The surface this binder covered was a patch of strands and loops on a putative transposase from Bacillota, together with a stretch near the end of the target chain. The binder was a three-helix miniprotein of 86 residues.

The target sequence, possibly one domain of the protein: MGQEYRYTKTTVTLINYHFVFCPRYRRKVLIGDVDKRFREILQEICDENDLKIVALEVMPDHVHLFVNAPPSISPSDIMAKVKGVTSRKLRQEFKHLQHLPSLWTRSFFCSTAGNVSSETIKRYIAEQKTRG

The starting binder: HLTPEEKKMYKKKFKENAADVDQLIQDLMQFALKDGELFKLVQVLEDIYDDIVDGAEETGDYRKYLKILRKFKKVVIPILEEVLAQ

Co-folded model of the target and the binder:
Amino acid sequence: MGQEYRYTKTTVTLINYHFVFCPRYRRKVLIGDVDKRFREILQEICDENDLKIVALEVMPDHVHLFVNAPPSISPSDIMAKVKGVTSRKLRQEFKHLQHLPSLWTRSFFCSTAGNVSSETIKRYIAEQKTRG
Amino acid sequence: HLTPEEKKMYKKKFKENAADVDQLIQDLMQFALKDGELFKLVQVLEDIYDDIVDGAEETGDYRKYLKILRKFKKVVIPILEEVLAQ
């Protein structure tokens, strides 16, 4: 499998993110027409933001999104746009989604290429225990 | 009852602690991708987190919700520690 690098006059990058995000209250809503529309809206978002979908797995109650991104957009900015636009459009088009306080939970998982080490996580926990 | 400065302080502390809890939950999800029972637990934790944040924003009572959030953090940390010990 060859790598697909992004080139500018000053940079060469290969940035792939793995995002995981879930509907609020573990609702199994990403099925049928909602699934179809979510995929279409997501593709439009990616096209407009110079993002390339590497892989997409849509389960009834969560999404795995693998996306190639330019260095100019952060993972939190990507998720804010994806969640915001899909929530707005899907809730406009599907009445049964309007009962949720929001379509998605606020949190998301993002990984680039490897797991955060256990040592790093343990240090973070120790820091949280001393915070007030 | 609270001064404007006190209200601002509690809101700031709430947002800082909320970011910390969010990161702890994200760290848990890393392990949950290979463990369906843990994945279900993380989904529940995300819902509780969102309810706490929604409550703070809807009421403006960041002092009350900071107390709740701190108690929730004390629940999340041991879960992550247990997962790391395995």

Every structure and outcome here was computed, and no affinity was measured. Each trial made an edit to the best design so far, which I call the reference.

We began with Asp51Asn. The binder's Asp51, on helix 2, formed a salt bridge with the target's Arg24, and hydrogen-bonded to and leaned against its Tyr25. Relative to the reference, the edit made a poorer predicted binder. No reliable pose emerged, but asparagine keeps the size of aspartate without its charge, which suggests that the charge mattered.

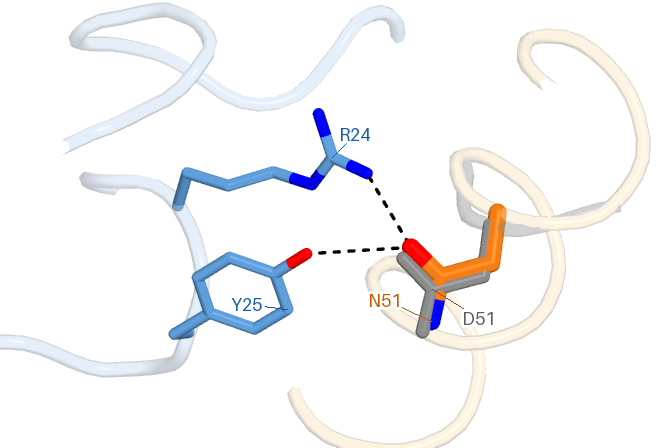
Asp51Asn beside the target's Arg24 and Tyr25, with the old side chain gray, the new one orange and target residues blue. Throughout, dashed lines are the polar contacts of just the one model drawn; the description keeps to bonds found in a majority of the models.

Asp51Ile put a branched hydrocarbon in place of that same partner of Arg24 and Tyr25. After this edit, the binder was predicted to hold on far more loosely, and again its placement was uncertain. Isoleucine gives up hydrogen bonding as well as charge, which may explain the larger loss.

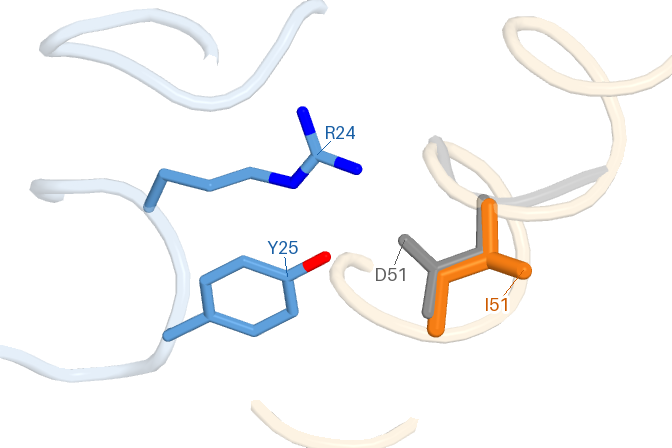
Asp51Ile overlaid on the earlier pose, with the target's Arg24 and Tyr25.

Asp47Ser came next, a turn earlier on helix 2. Asp47 paired with the target's Arg26, rested on Tyr25 and hydrogen-bonded to its backbone. The edit boosted predicted affinity and became the reference. Serine kept the Tyr25 contacts but lost the salt bridge, and the binder's Asp50 lost its own with Arg24. The binder's Lys40 now lay against Arg26, despite their like charges, and its Lys73 against Gln128. These contacts did not explain the gain, though a small neutral group may sit more easily against a backbone.

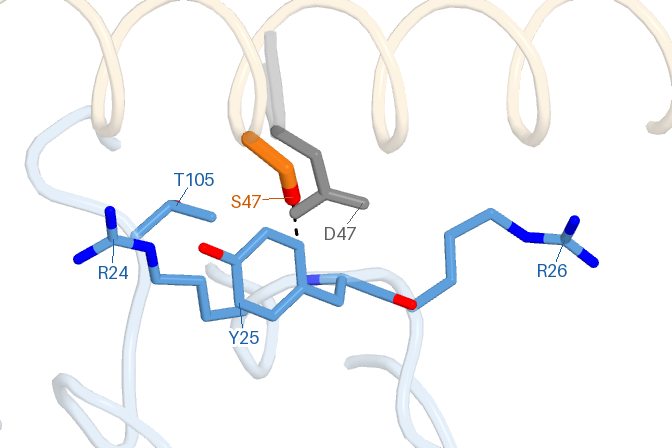
Asp47Ser with the target's Arg24, Tyr25, Arg26 and Thr105.

On helix 1 we had Asp27Leu, where the aspartate lay against the target's Ile121. Relative to the reference, this made an equivalent binder in the prediction, so it was not kept. Leucine reached Val116 and Tyr124 as well as Ile121, while the binder's Leu84 left Lys122. Extra hydrophobic contact here apparently added little.

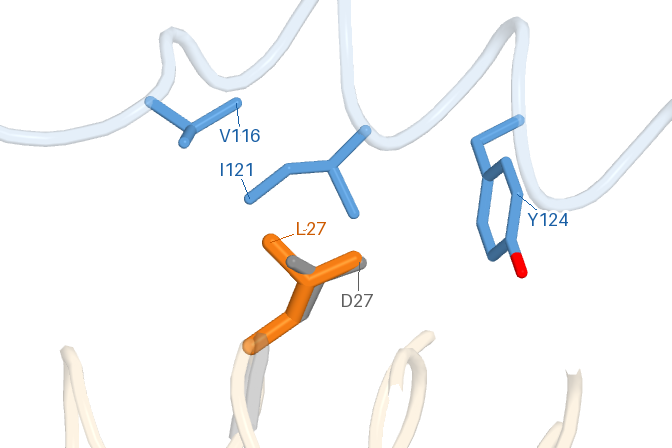
Asp27Leu among the target's Val116, Ile121 and Tyr124.

Asp50Leu took us back to helix 2. Asp50 sat against the target's Arg24, Thr105 and Arg106, with a hydrogen bond to the Arg106 backbone. After the edit, the modelled hold on the target was much looser, with no dependable pose. A leucine side chain cannot accept that bond, and it probably suited the flanking arginines poorly.

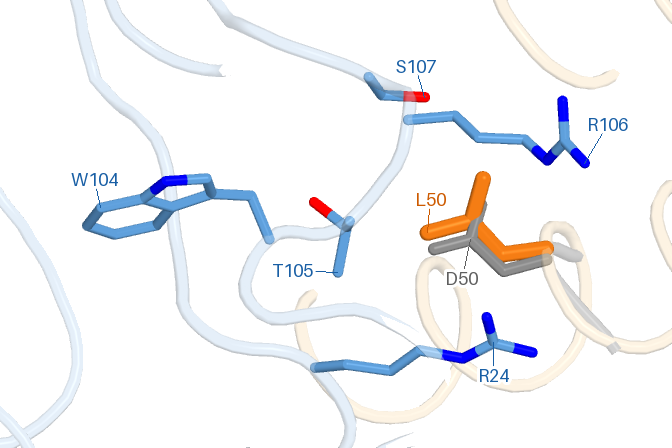
Asp50Leu overlaid on the earlier pose, with the target's Arg24 and Trp104 through Ser107.

Glu57Ser shortened a residue farther along the helix, whose only contact was a salt bridge with the target's Arg106. The edit severely compromised predicted affinity, and the binder could not be placed with confidence. Serine likely had neither the reach nor the charge to engage that arginine.

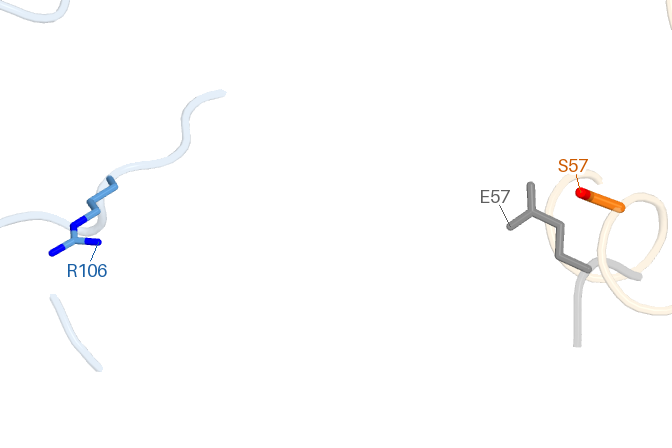
Glu57Ser with the target's Arg106.

With Glu81Ala we moved to helix 3, where the glutamate touched the target's Ile125 and paired with Lys129. Relative to the reference, the result was a poorer predicted binder. Alanine made no lasting contact. The binder's Asp20 also let go of Tyr124 and Gln128, while the backbone of its Leu33 bonded to Tyr124, so the cost may have reflected a shifted pose as well as the missing salt bridge.

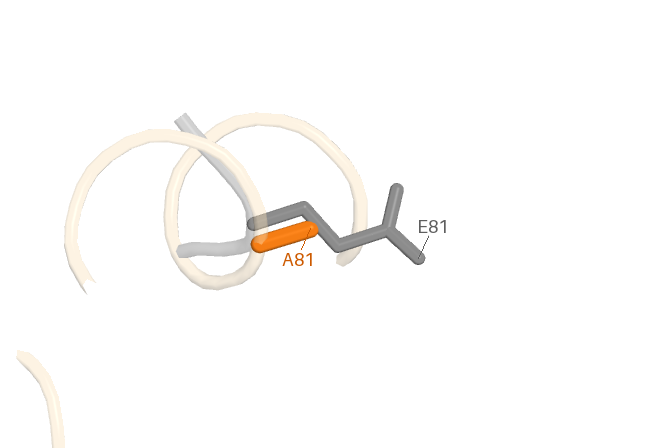
Glu81Ala, with the old binder overlaid on the new pose and no target residue near enough to draw.

Arg70Ala, on the same helix, trimmed a side chain that hydrogen-bonded to the backbone of the target's last residue, Gly132. Afterwards the binder was expected to hold on more loosely. Alanine had no stable partner, the binder's Lys73 left Gln128, and its Leu33 traded Val20 for His18. The arginine may have helped settle the binder's position.

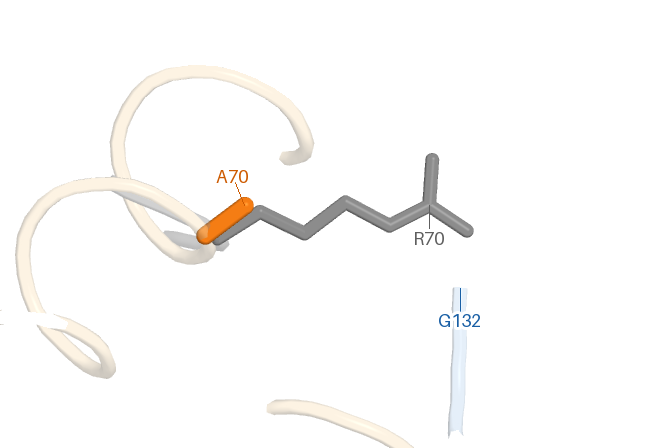
Arg70Ala with the target's Gly132.

Gln43Glu swapped an amide for an acid on helix 2. Gln43 nestled against the target's Cys22 and Arg26, hydrogen-bonding to Arg26 and to Asp61, including its backbone. The edit sharply reduced predicted affinity and left no trustworthy pose. Glutamate cannot donate hydrogen bonds as glutamine does, and it would probably have been repelled by Asp61.

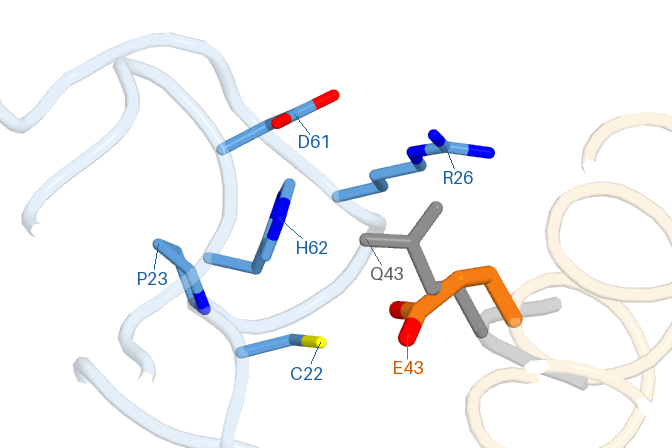
Gln43Glu with the target's Cys22, Pro23, Arg26, Asp61 and His62.

Next door came Val44Asp, where the valine simply touched the target's Arg26. Relative to the reference, this made a better predicted binder, and it was carried forward along with Ser47. Asp44 formed a salt bridge with Arg26, and the like-charge clash between that arginine and the binder's Lys40 disappeared. Gln43 lost a hydrogen bond to Asp61, and Lys73 its contact with Gln128. Plausibly Arg26, which had been without an acidic partner since Asp47Ser, benefited from having one again.

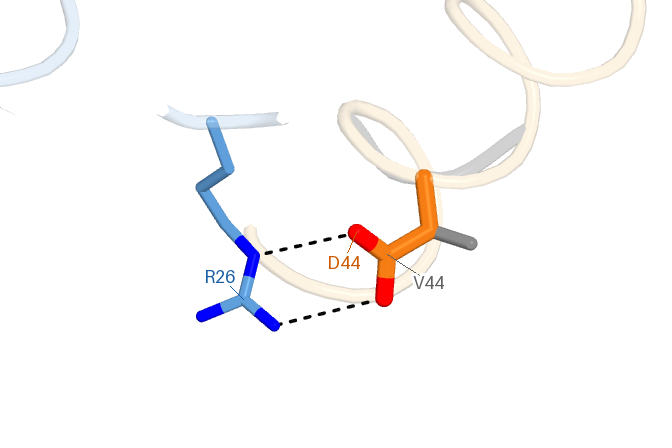
Val44Asp with the target's Arg26.

Ile77Leu changed the branching of a helix 3 residue that rested on the target's Lys129. After the edit, the binder was predicted to hold on about as tightly as the reference, which stayed in place. Leucine touched Ile125 and Gln128 instead, apparently an even exchange.

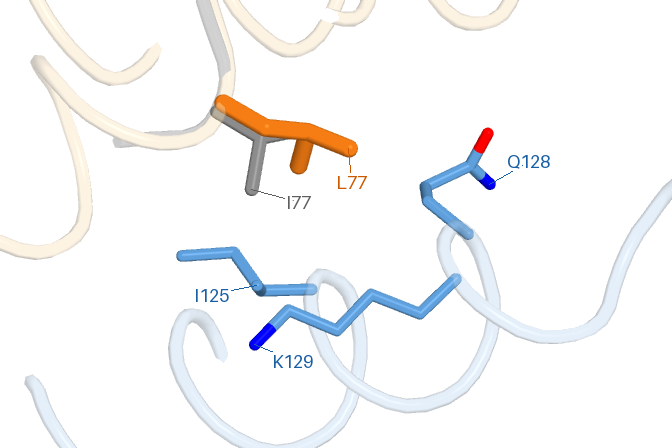
Ile77Leu with the target's Ile125, Gln128 and Lys129.

Then came Lys40His, on helix 2, where the lysine lay alongside the target's Arg26. The edit compromised predicted affinity. Histidine stayed against Arg26 and even added a hydrogen bond to it, so the contacts did not account for the loss.

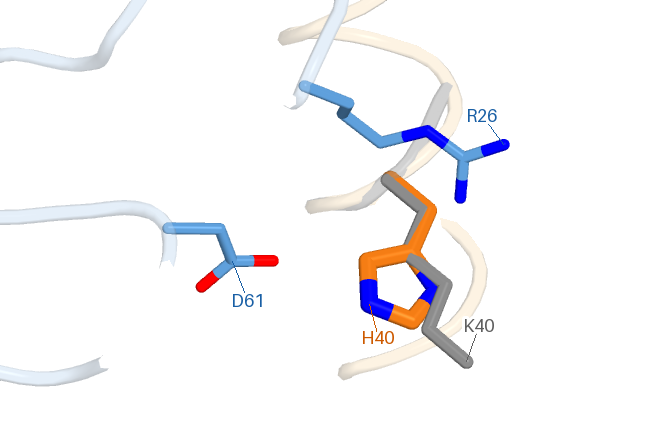
Lys40His, with the old binder overlaid on the new pose, beside the target's Arg26 and Asp61.

Asn17Glu altered a helix 1 residue that only grazed the target's Gly132. Relative to the reference, it gave a comparable predicted binder and was set aside. Glutamate found no consistent partner, as one might expect at the fringe of an interface.

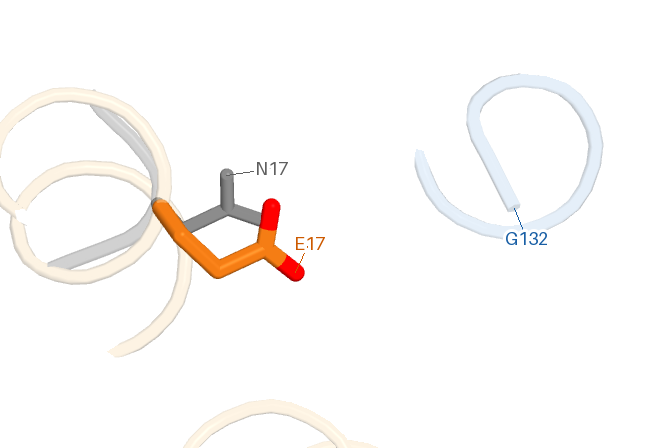
Asn17Glu with the target's Gly132.

Lys40Met replaced the lysine beside the target's Arg26 with an uncharged chain of similar length. After this edit, the computed hold was far looser, and no convincing pose was found. Histidine and methionine both lack lysine's dependable positive charge, so perhaps that charge helped, through the target's nearby Asp61 or the binder's own acids. No modelled contact with the target confirmed this.

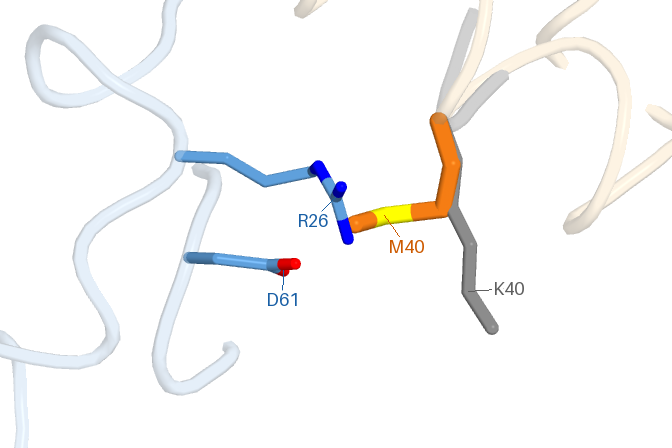
Lys40Met overlaid on the earlier pose, with the target's Arg26 and Asp61.

Glu46Met, also on helix 2, replaced a glutamate that lay across the target's Thr105 and Ser107 and hydrogen-bonded to Thr105. The edit raised predicted affinity and joined Asp44 and Ser47 in the reference. Methionine covered the same residues without the hydrogen bond. It may have filled that space without the cost of stripping water from a charge that had no salt bridge to the target.

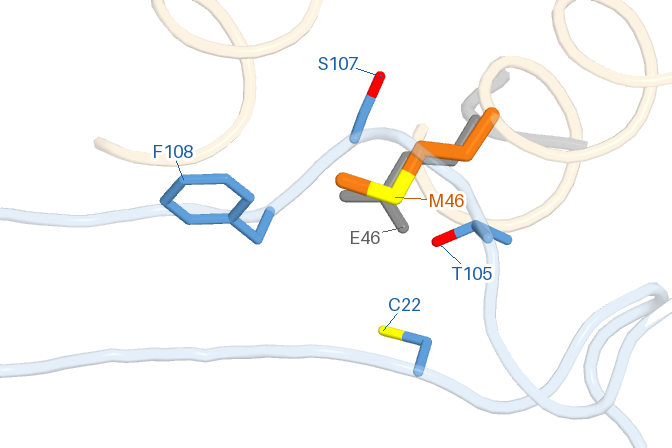
Glu46Met with the target's Cys22, Thr105, Ser107 and Phe108.

Ser47Asp restored the starting residue, now in the company of Asp44 and Met46. Ser47 rested on the target's Tyr25 and bonded to its backbone. Relative to the reference, the edit made a much poorer predicted binder. Yet aspartate kept those contacts, and both it and Asp50 gained salt bridges to Arg24. Aspartate had trailed serine before Asp44 arrived too, so the site itself may have disfavored it, with crowding among the binder's acids perhaps adding to the cost.

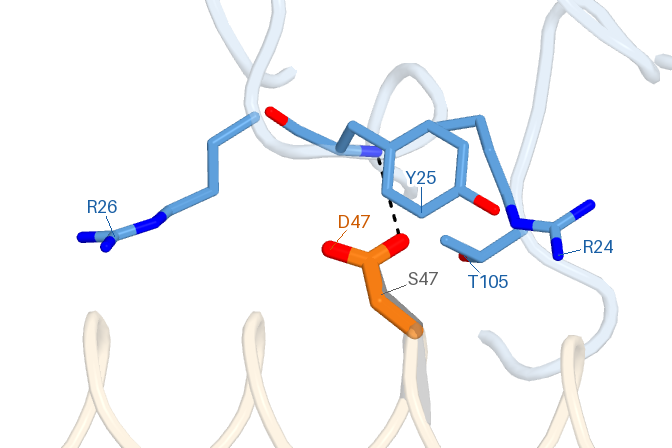
Ser47Asp, with the old binder overlaid on the new pose, beside the target's Arg24, Tyr25, Arg26 and Thr105.

Asp50Phe put an aromatic ring where the aspartate touched the target's Arg24 and Thr105 and engaged Arg106 through backbone hydrogen bonds and a salt bridge. After the edit, the binder was predicted to hold on far more loosely, and its pose was unresolved. As with leucine, a bulky nonpolar group seemed unable to stand in for a small acid.

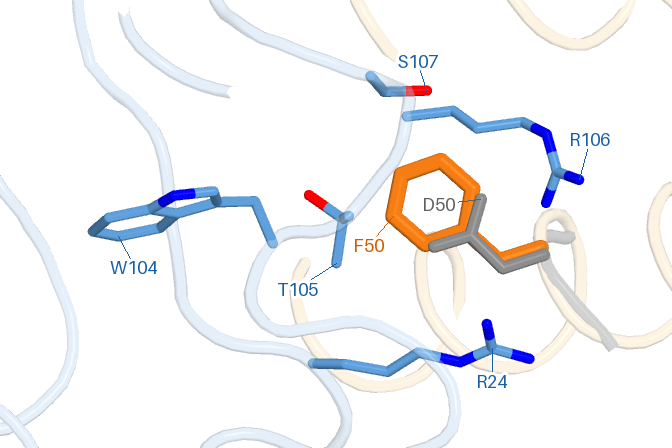
Asp50Phe overlaid on the earlier pose, with the target's Arg24 and Trp104 through Ser107.

The best design overall was therefore Val44Asp + Glu46Met + Asp47Ser, predicted to bind far better than the start, with a confidently modelled interface.

Its sequence: HLTPEEKKMYKKKFKENAADVDQLIQDLMQFALKDGELFKLVQDLMSIYDDIVDGAEETGDYRKYLKILRKFKKVVIPILEEVLAQ

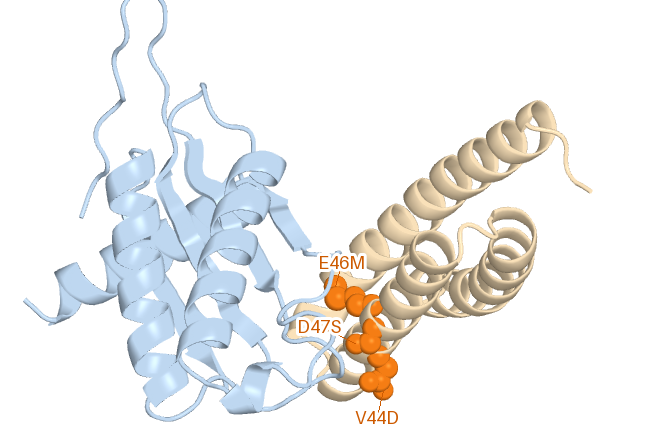
The final complex, with the target pale blue, the binder pale orange and the side chains that differ from the start as orange spheres.

So what did this target want? The predictions favored an interface carried by the binder's helix 2, laid along the target's loops at Arg24 to Arg26 and Thr105 to Ser107. They favored acids facing the arginines: Asp44 for Arg26, Asp51 for Arg24, and Asp50 and Glu57 for Arg106, with the untested Asp54 spanning Arg24 and Arg106. Among those acids they favored neutral residues, namely an amide at 43, methionine at 46 and a small serine at 47, with lysine retained at 40.

Hydrophobic support, never itself edited, came from the binder's Met29 and Leu33 on the target's Phe109, and its Phe39 on Val20 and His62. Edits at binder positions 17, 27 and 77 made little difference. Helix 3 had no steady contacts in the final model, although alanine at 70 or 81 had been unfavorable earlier. Above all, the predictions argued against stripping the charge from 40, 50, 51 or 57, and against placing an acid at 43 or 47, however inviting the neighboring arginines looked.